Substitutions in a nanobody against a transcriptional regulator

The target was a transcriptional regulator, possibly a single domain of it: MKAALVIRRRVIFGDRDFAELVVWRVPEPVPPSAHRFKYRLVYIVDGVRVIGFDNERGKGDHRHDGGEETPYHFLGVDRLLDDFVAAVESWRRDHGKD

The starting nanobody, numbered sequentially along its chain as the target is: QVQLQESGGGLVQAGGSLRLSCAASGNISNFFEAGWYRQAPGKEREFVAGILGKRLTFYADSVKGRFTISRDNAKNTVYLQMNSLKPEDTAVYYCAVLGLNLGEEGSESDYWGQGTQVTVSS

Computed backbone of the complex, before any changes:
């Protein structure tokens, strides 16, 4: 099996904020992750990443909330996308972006 | 394949309301994003409203506070509730969805409906 693209999308919410989402299904896990997906999801406001989910560069599944980085429990692509969207929705509501 | 059909358009007086529906056939669980776009005669198609995932909504500035997008996955349907309509909202309204690509390169394309006319009289 070769790597297969699941989603590659840039979503523009307004003049100052957007999201970028890339998820690949990969033939071998990206260490130290045990699952076979490679992903990078980011929400950018005024050029600054305020939310991120990724498992690239050897750190395993993790998320970024502003400057904080914490482990993320990967439960599949559908859950990953839901978790990302929920985080973005919550941030936008808290910061008056609705 | 996903096929989309818009409905709910029509003629309405300024200040009135309409609810547009976009019924999807096929496997709707393959889409991640849905949206509404509109095109007035002699103008380019413009973004109106979008919904990402189940509930993250976003809107063009010209419709904020007046229009609401929603989706009902059980009915494979996306809605646009349009309130406080203005003559400037007159256009053909199109729905679009973005499908997830599950193993095909270059098949990350929007699926589009045929459009429904909305006319707002002064």
């Amino acid at each position: 099996m070769k790597a297969a693209l699941v989603i590659r999308r840039r979503v523009i919410f307004g003049d100052r904020d957007f999201a970028e989402l890339v998820v690949w299904r990969v033939p071998e896990p990206v260490p130290p992750s045990a699952h076979r997906f490679k992903y990078r999801l980011v929400y950018i406001v005024d050029g600054v990443r305020v939310i991120g989910f990724d498992n690239e560069r050897g750190k395993g599944d993790h998320r970024h909330d502003g400057g904080e980085e914490t482990p993320y429990h990967f439960l599949g692509v559908d859950r990953l996308l839901d978790d990302f969207v929920a985080a973005v929705e919550s941030w936008r509501r808290d910061h008056g972006k609705d | 394949q996903v096929q989309l059909q818009e409905s709910g358009g029509g003629l309405v007086q300024a200040g009135g309301s309409l609810r547009l529906s976009c019924a999807a056939s096929g496997n709707i669980s393959n889409f991640f994003e849905a949206g509404w776009y509109r095109q007035a005669p002699g103008k380019e198609r413009e973004f109106v409203a979008g919904i990402l995932g189940k509930r993250l909504t976003f809107y063009a500035d010209s419709v904020k506070g007046r229009f609401t997008i929603s989706r009902d996955n059980a009915k494979n349907t996306v809605y646009l509730q349009m309130n406080s309509l203005k003559p400037e909202d007159t256009a053909v309204y199109y729905c679009a969805v973005l499908g997830l690509n599950l193993g095909e390169e270059g098949s990350e394309s929007d699926y589009w409906g045929q459009g429904t006319q909305v006319t707002v009289s002064s």

All structures and binding effects described here were inferred by computation rather than measured.

The first candidate made the substitution F32L in the nanobody's CDR1, where phenylalanine lay against target I7, L21, L81 and V85. Its effect on binding was a probable wash, so the starting sequence remained the working design. Leucine kept L81 and touched R9, suggesting that a smaller hydrophobic side chain could serve here.

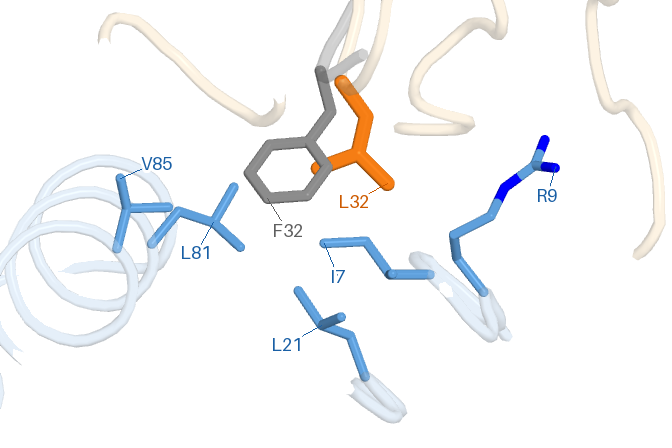
F32L with target I7, R9, L21, L81 and V85, showing the old side chain in gray, the new in orange and target residues in blue. Each close-up shows one of several predicted models, with close polar atoms joined by dashes; the text follows the consensus of the predictions, so the two can differ.

Next came L56F in CDR2 with L100V in CDR3. L56 had rested on target F13, V85, V88 and E89, and L100 on I7. The predicted outcome, against the working design, was a large loss. The candidate could not be placed reliably on the target. The ring may have crowded its site, or valine may have fallen short, but the effects could not be separated.

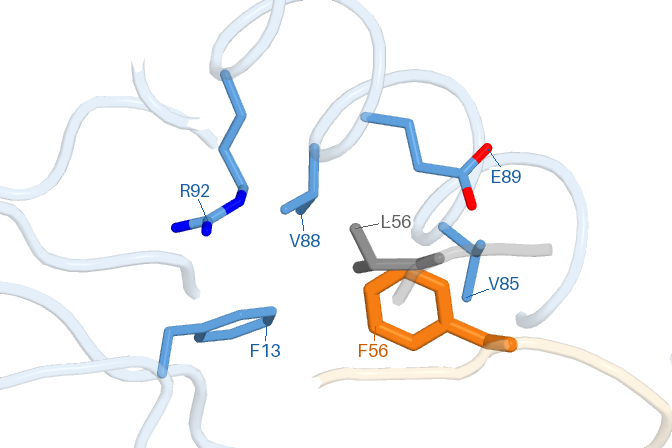
L56F with target F13, V85, V88, E89 and R92.

F58D replaced a CDR2 ring that lay on the target's strand residues V11 and F13. With it, predicted binding came out far weaker, and no dependable binding arrangement emerged. Aspartate is short, charged and costly to take out of water, so it probably made a poor cover for this hydrophobic patch.

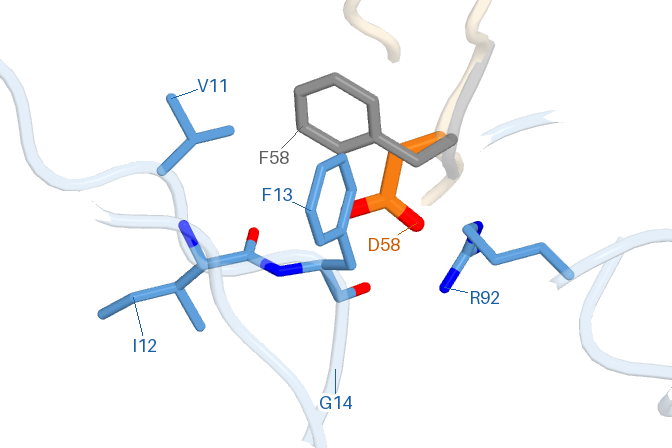
F58D, laid onto the earlier design's pose, with target V11, I12, F13, G14 and R92.

Another candidate paired F32Y with R55T. F32 occupied the hydrophobic patch around target I7 and L81, while R55 in CDR2 formed a salt bridge with target E89. The pair was likely neutral for binding and was not kept. The nanobody shifted, with Y32 against I7, R9 and L81, and T55 hydrogen bonding to E89. Its CDR3 also gained contacts with target L5, V6 and V77, which may have offset the lost salt bridge.

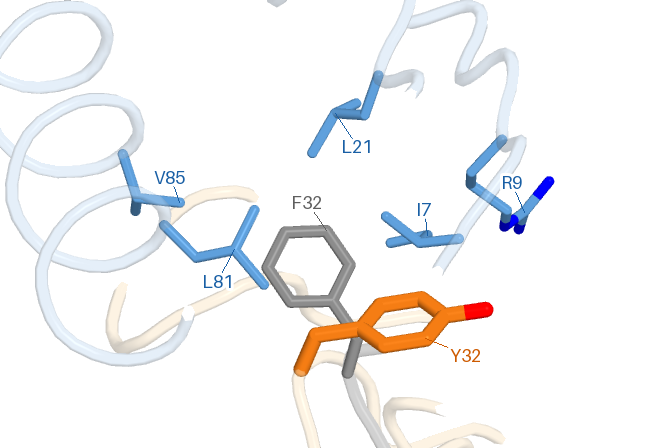
F32Y with target I7, R9, L21, L81 and V85.

L100Y and S107A were tried together in CDR3, where L100 touched target I7 and S107 had no consistent partner. Here the prediction was that binding improved, and both entered the working design. Y100 lay against target V6, D78 and L81 and hydrogen bonded to D78, while A107 made a backbone-to-backbone hydrogen bond with target L5. The nanobody's L98 and L102 also picked up I7 and V77, respectively. Tyrosine plausibly suited a spot offering both hydrophobic surface and a carboxylate, although this candidate alone could not divide the credit.

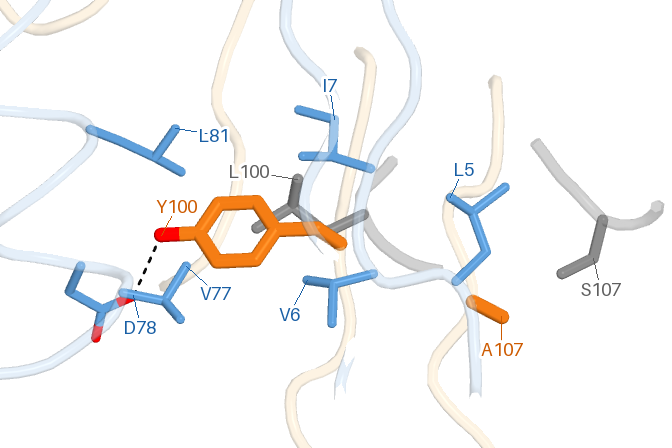
L100Y and S107A with target L5, V6, I7, V77, D78 and L81.

L52M changed a CDR2 leucine that bridged the target's strand residues V11 and F13 and its helix residue V85. In this binder, the substitution reduced computed binding. Methionine retained only V11, and the nanobody's L98 lost I7 and R9. A flexible, unbranched chain apparently filled this space less well than leucine.

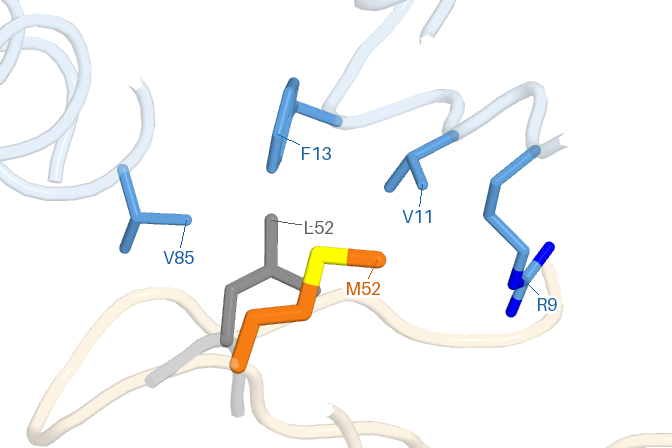
L52M with target R9, V11, F13 and V85.

G53L added a side chain to CDR2 where glycine only grazed target V85. This was a probable improvement in binding, and it joined the working design. Leucine settled against L81, D82 and V85 on the target helix. Nearby, the nanobody's R55 gained a salt bridge with D82 and contact with V85 and A86. Leucine likely covered unused helix surface and helped seat the loop.

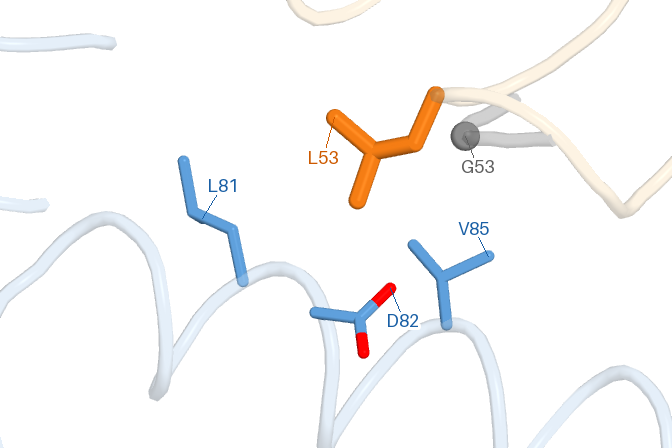
G53L with target L81, D82 and V85.

Y100L restored the original leucine while keeping A107, removing the tyrosine that engaged target V6, D78 and L81. Compared with the working design, the predicted result was a loss. Leucine touched I7 and L81 but could not hydrogen bond to D78. The nanobody's N101 regained a backbone bond with V6, while A107 lost its bond with L5. Tyrosine therefore seemed to matter in its own right, perhaps partly by positioning CDR3.

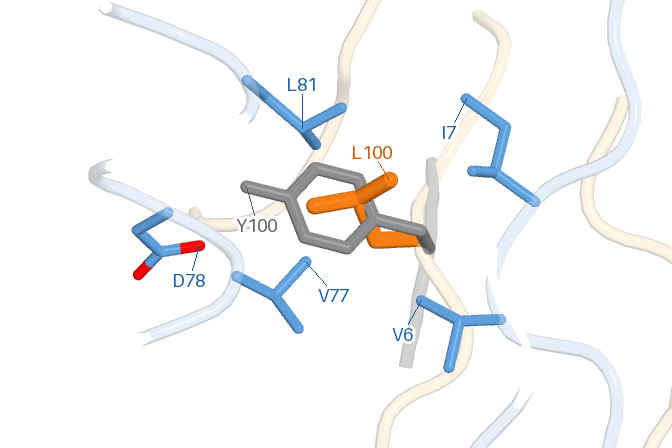
Y100L with target V6, I7, V77, D78 and L81.

N30H altered a CDR1 asparagine that only brushed target D78. Modelled binding came out about equal to that of the working design, which stayed unchanged. Histidine hydrogen bonded to D78, while the nanobody's E108 lost contact with I7. A hydrogen bond at an interface's edge often adds little because it replaces one with water, and that may have applied here.

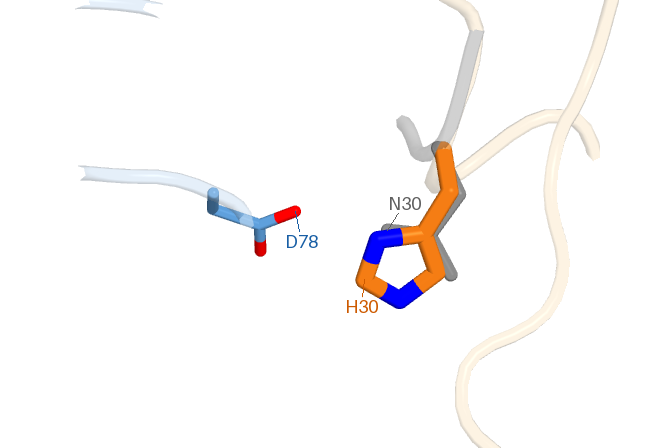
N30H with target D78.

L52F put a ring in place of the leucine between target V11, F13 and V85. It was likely to be strongly detrimental to binding. Phenylalanine kept those partners and also reached target L21 and F84, but the nanobody's F32 lost L81 and V85, and its L53 lost D82. The larger side chain seemed to gain its contacts by displacing its neighbours from the helix.

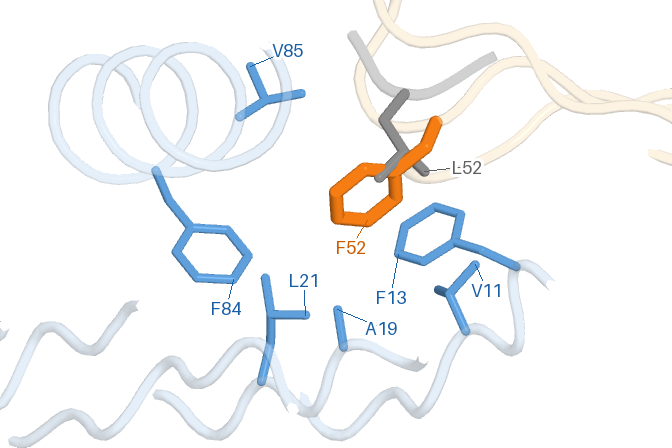
L52F with target V11, F13, A19, L21, F84 and V85.

R55V and L56E changed adjacent CDR2 residues. R55 had salt bridges with target D82 and E89, and L56 rested on F13, V85, V88, E89 and R92. The prediction was that binding worsened sharply, with no trustworthy placement on the target. The pair removed a positive charge and introduced a negative one beside an acidic helix, while giving up hydrophobic packing. Either substitution could have been responsible.

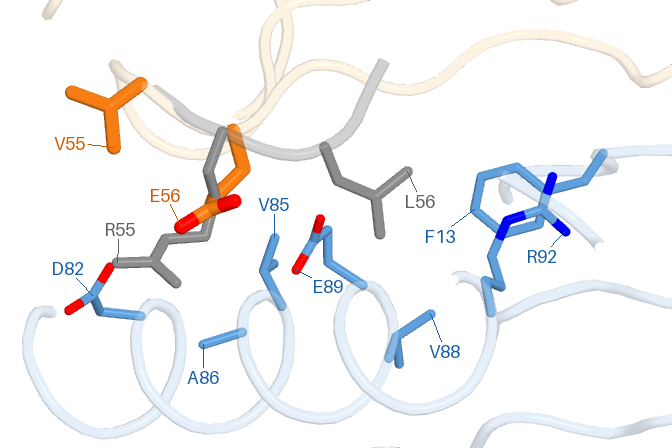
R55V and L56E with target F13, D82, V85, A86, V88, E89 and R92.

F58Y added a hydroxyl to the ring lying on target V11 and F13. It did not appreciably alter predicted binding and was not adopted. Tyrosine kept the same partners. Set beside F58D, this suggested that the patch accepted a polar tip as long as the ring still covered it.

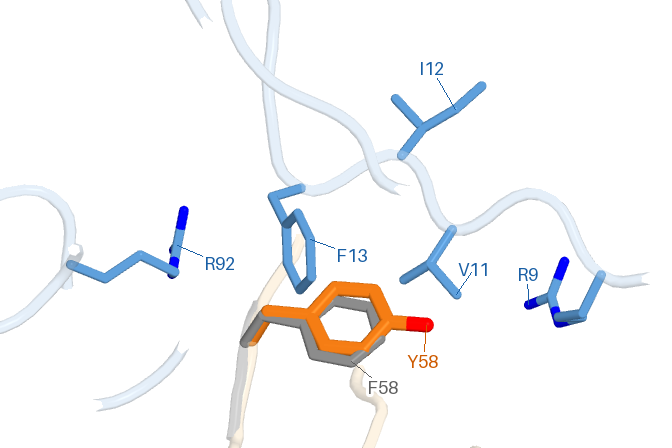
F58Y with target R9, V11, I12, F13 and R92.

L53A shortened the leucine that lay along target L81, D82 and V85. The result was a probable severe impairment of binding. Alanine reached only V85, and although the nanobody's Y100 gained contacts, its L98, A107 and E108 lost some with the target's strand. As with glycine, there was probably too little side chain to cover the helix.

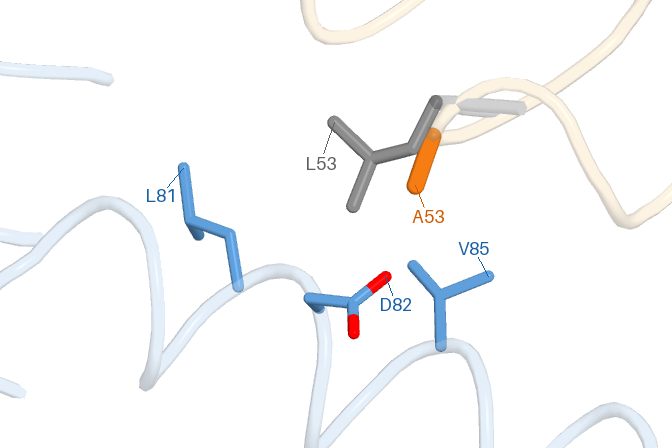
L53A with target L81, D82 and V85.

F58Y was then combined with Y100L, changing both the ring on target V11 and F13 and the tyrosine at V6, D78 and L81. The computed outcome, relative to the working design, was a loss. Y58 kept its partners, but L100 touched only I7, and the nanobody's E108 came away from I7 and R8. Given how each substitution had fared alone, Y100L was the likelier cause.

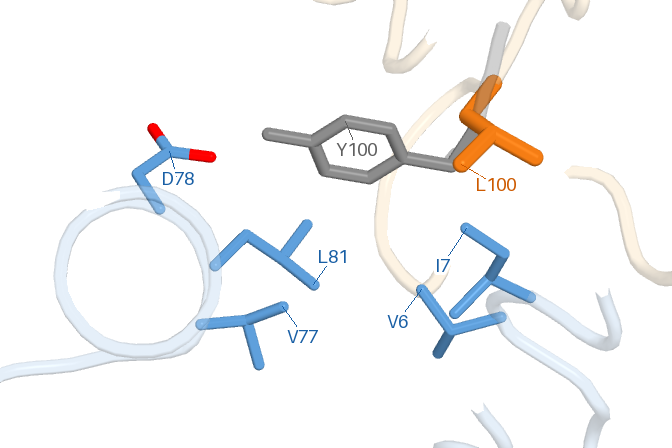
Y100L with target V6, I7, V77, D78 and L81.

Y100P exchanged the same tyrosine, with its hydrogen bond to target D78, for proline. Predicted binding came out much weaker. Proline only skimmed V6, I7 and R9, and the nanobody moved. Its G99 and D110 found polar contacts with R9, but its F32 left I7, L81 and V85. Proline probably both vacated tyrosine's site and constrained the loop backbone.

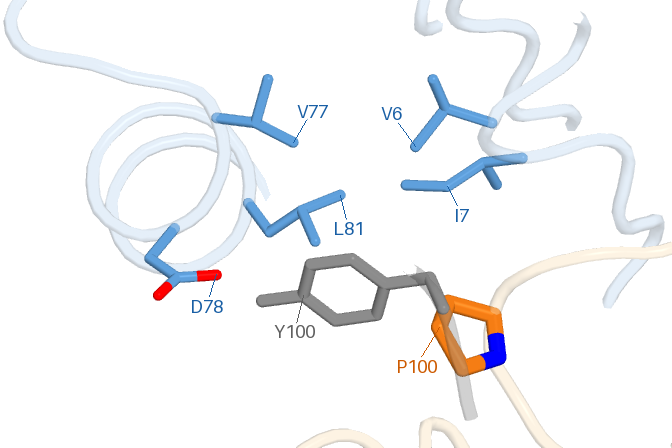
Y100P with target V6, I7, V77, D78 and L81.

F32P replaced the CDR1 ring, which in the working design contacted target I7, R9, L21, L81 and V85. This was likely to be highly detrimental to binding. Proline scarcely reached L81, the nanobody shifted, and its L52 lost V11 and F13. Unlike leucine or tyrosine, proline may have been too short and rigid to occupy the patch.

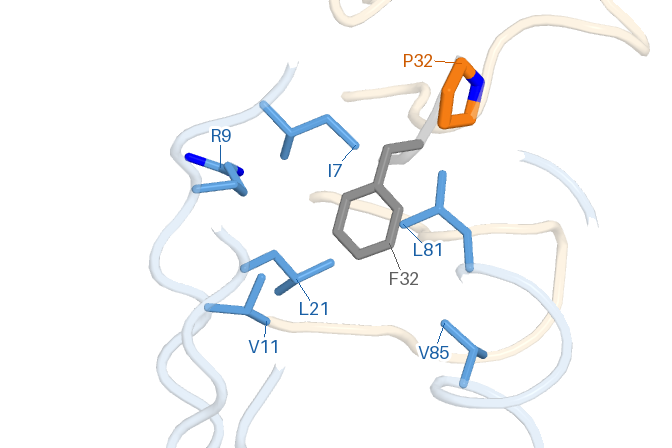
F32P with target I7, R9, V11, L21, L81 and V85.

The best design overall carried G53L, L100Y and S107A. It was predicted to bind far better than the starting nanobody, with a confidently modelled interface.

Its sequence was: QVQLQESGGGLVQAGGSLRLSCAASGNISNFFEAGWYRQAPGKEREFVAGILLKRLTFYADSVKGRFTISRDNAKNTVYLQMNSLKPEDTAVYYCAVLGYNLGEEGAESDYWGQGTQVTVSS

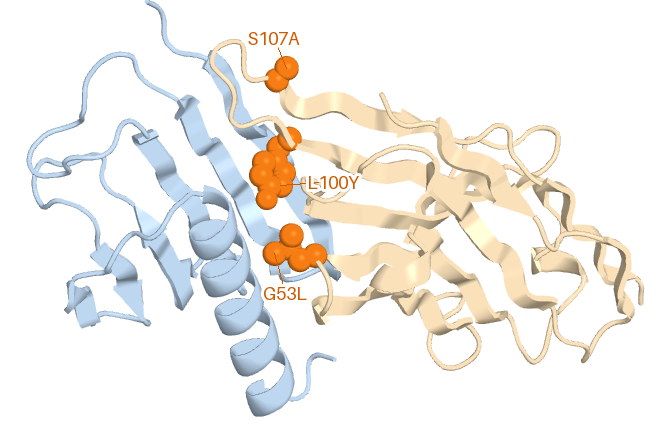
The final complex, with the target in pale blue, the nanobody in pale orange and side chains that differ from the start as orange spheres.

The predictions favored a binder that covered the hydrophobic surface between the target's strands and helix with closely fitted side chains. Nanobody position 52 did best with leucine against V11, F13 and V85, and position 53 with leucine along L81, D82 and V85. Position 58 accepted phenylalanine or tyrosine over V11 and F13, and position 32 tolerated phenylalanine, leucine or, in a paired substitution, tyrosine. Position 100 favored tyrosine, which packed on V6 and L81 while hydrogen bonding to D78. The models also supported keeping L56 on the helix, R55 near target D82 and E89, and A107 beside target L5, though none was tested alone. They argued against proline at 32 or 100, leucine at 100, methionine or phenylalanine at 52, glycine or alanine at 53, and aspartate at 58, as well as the pairs L56F with L100V and R55V with L56E.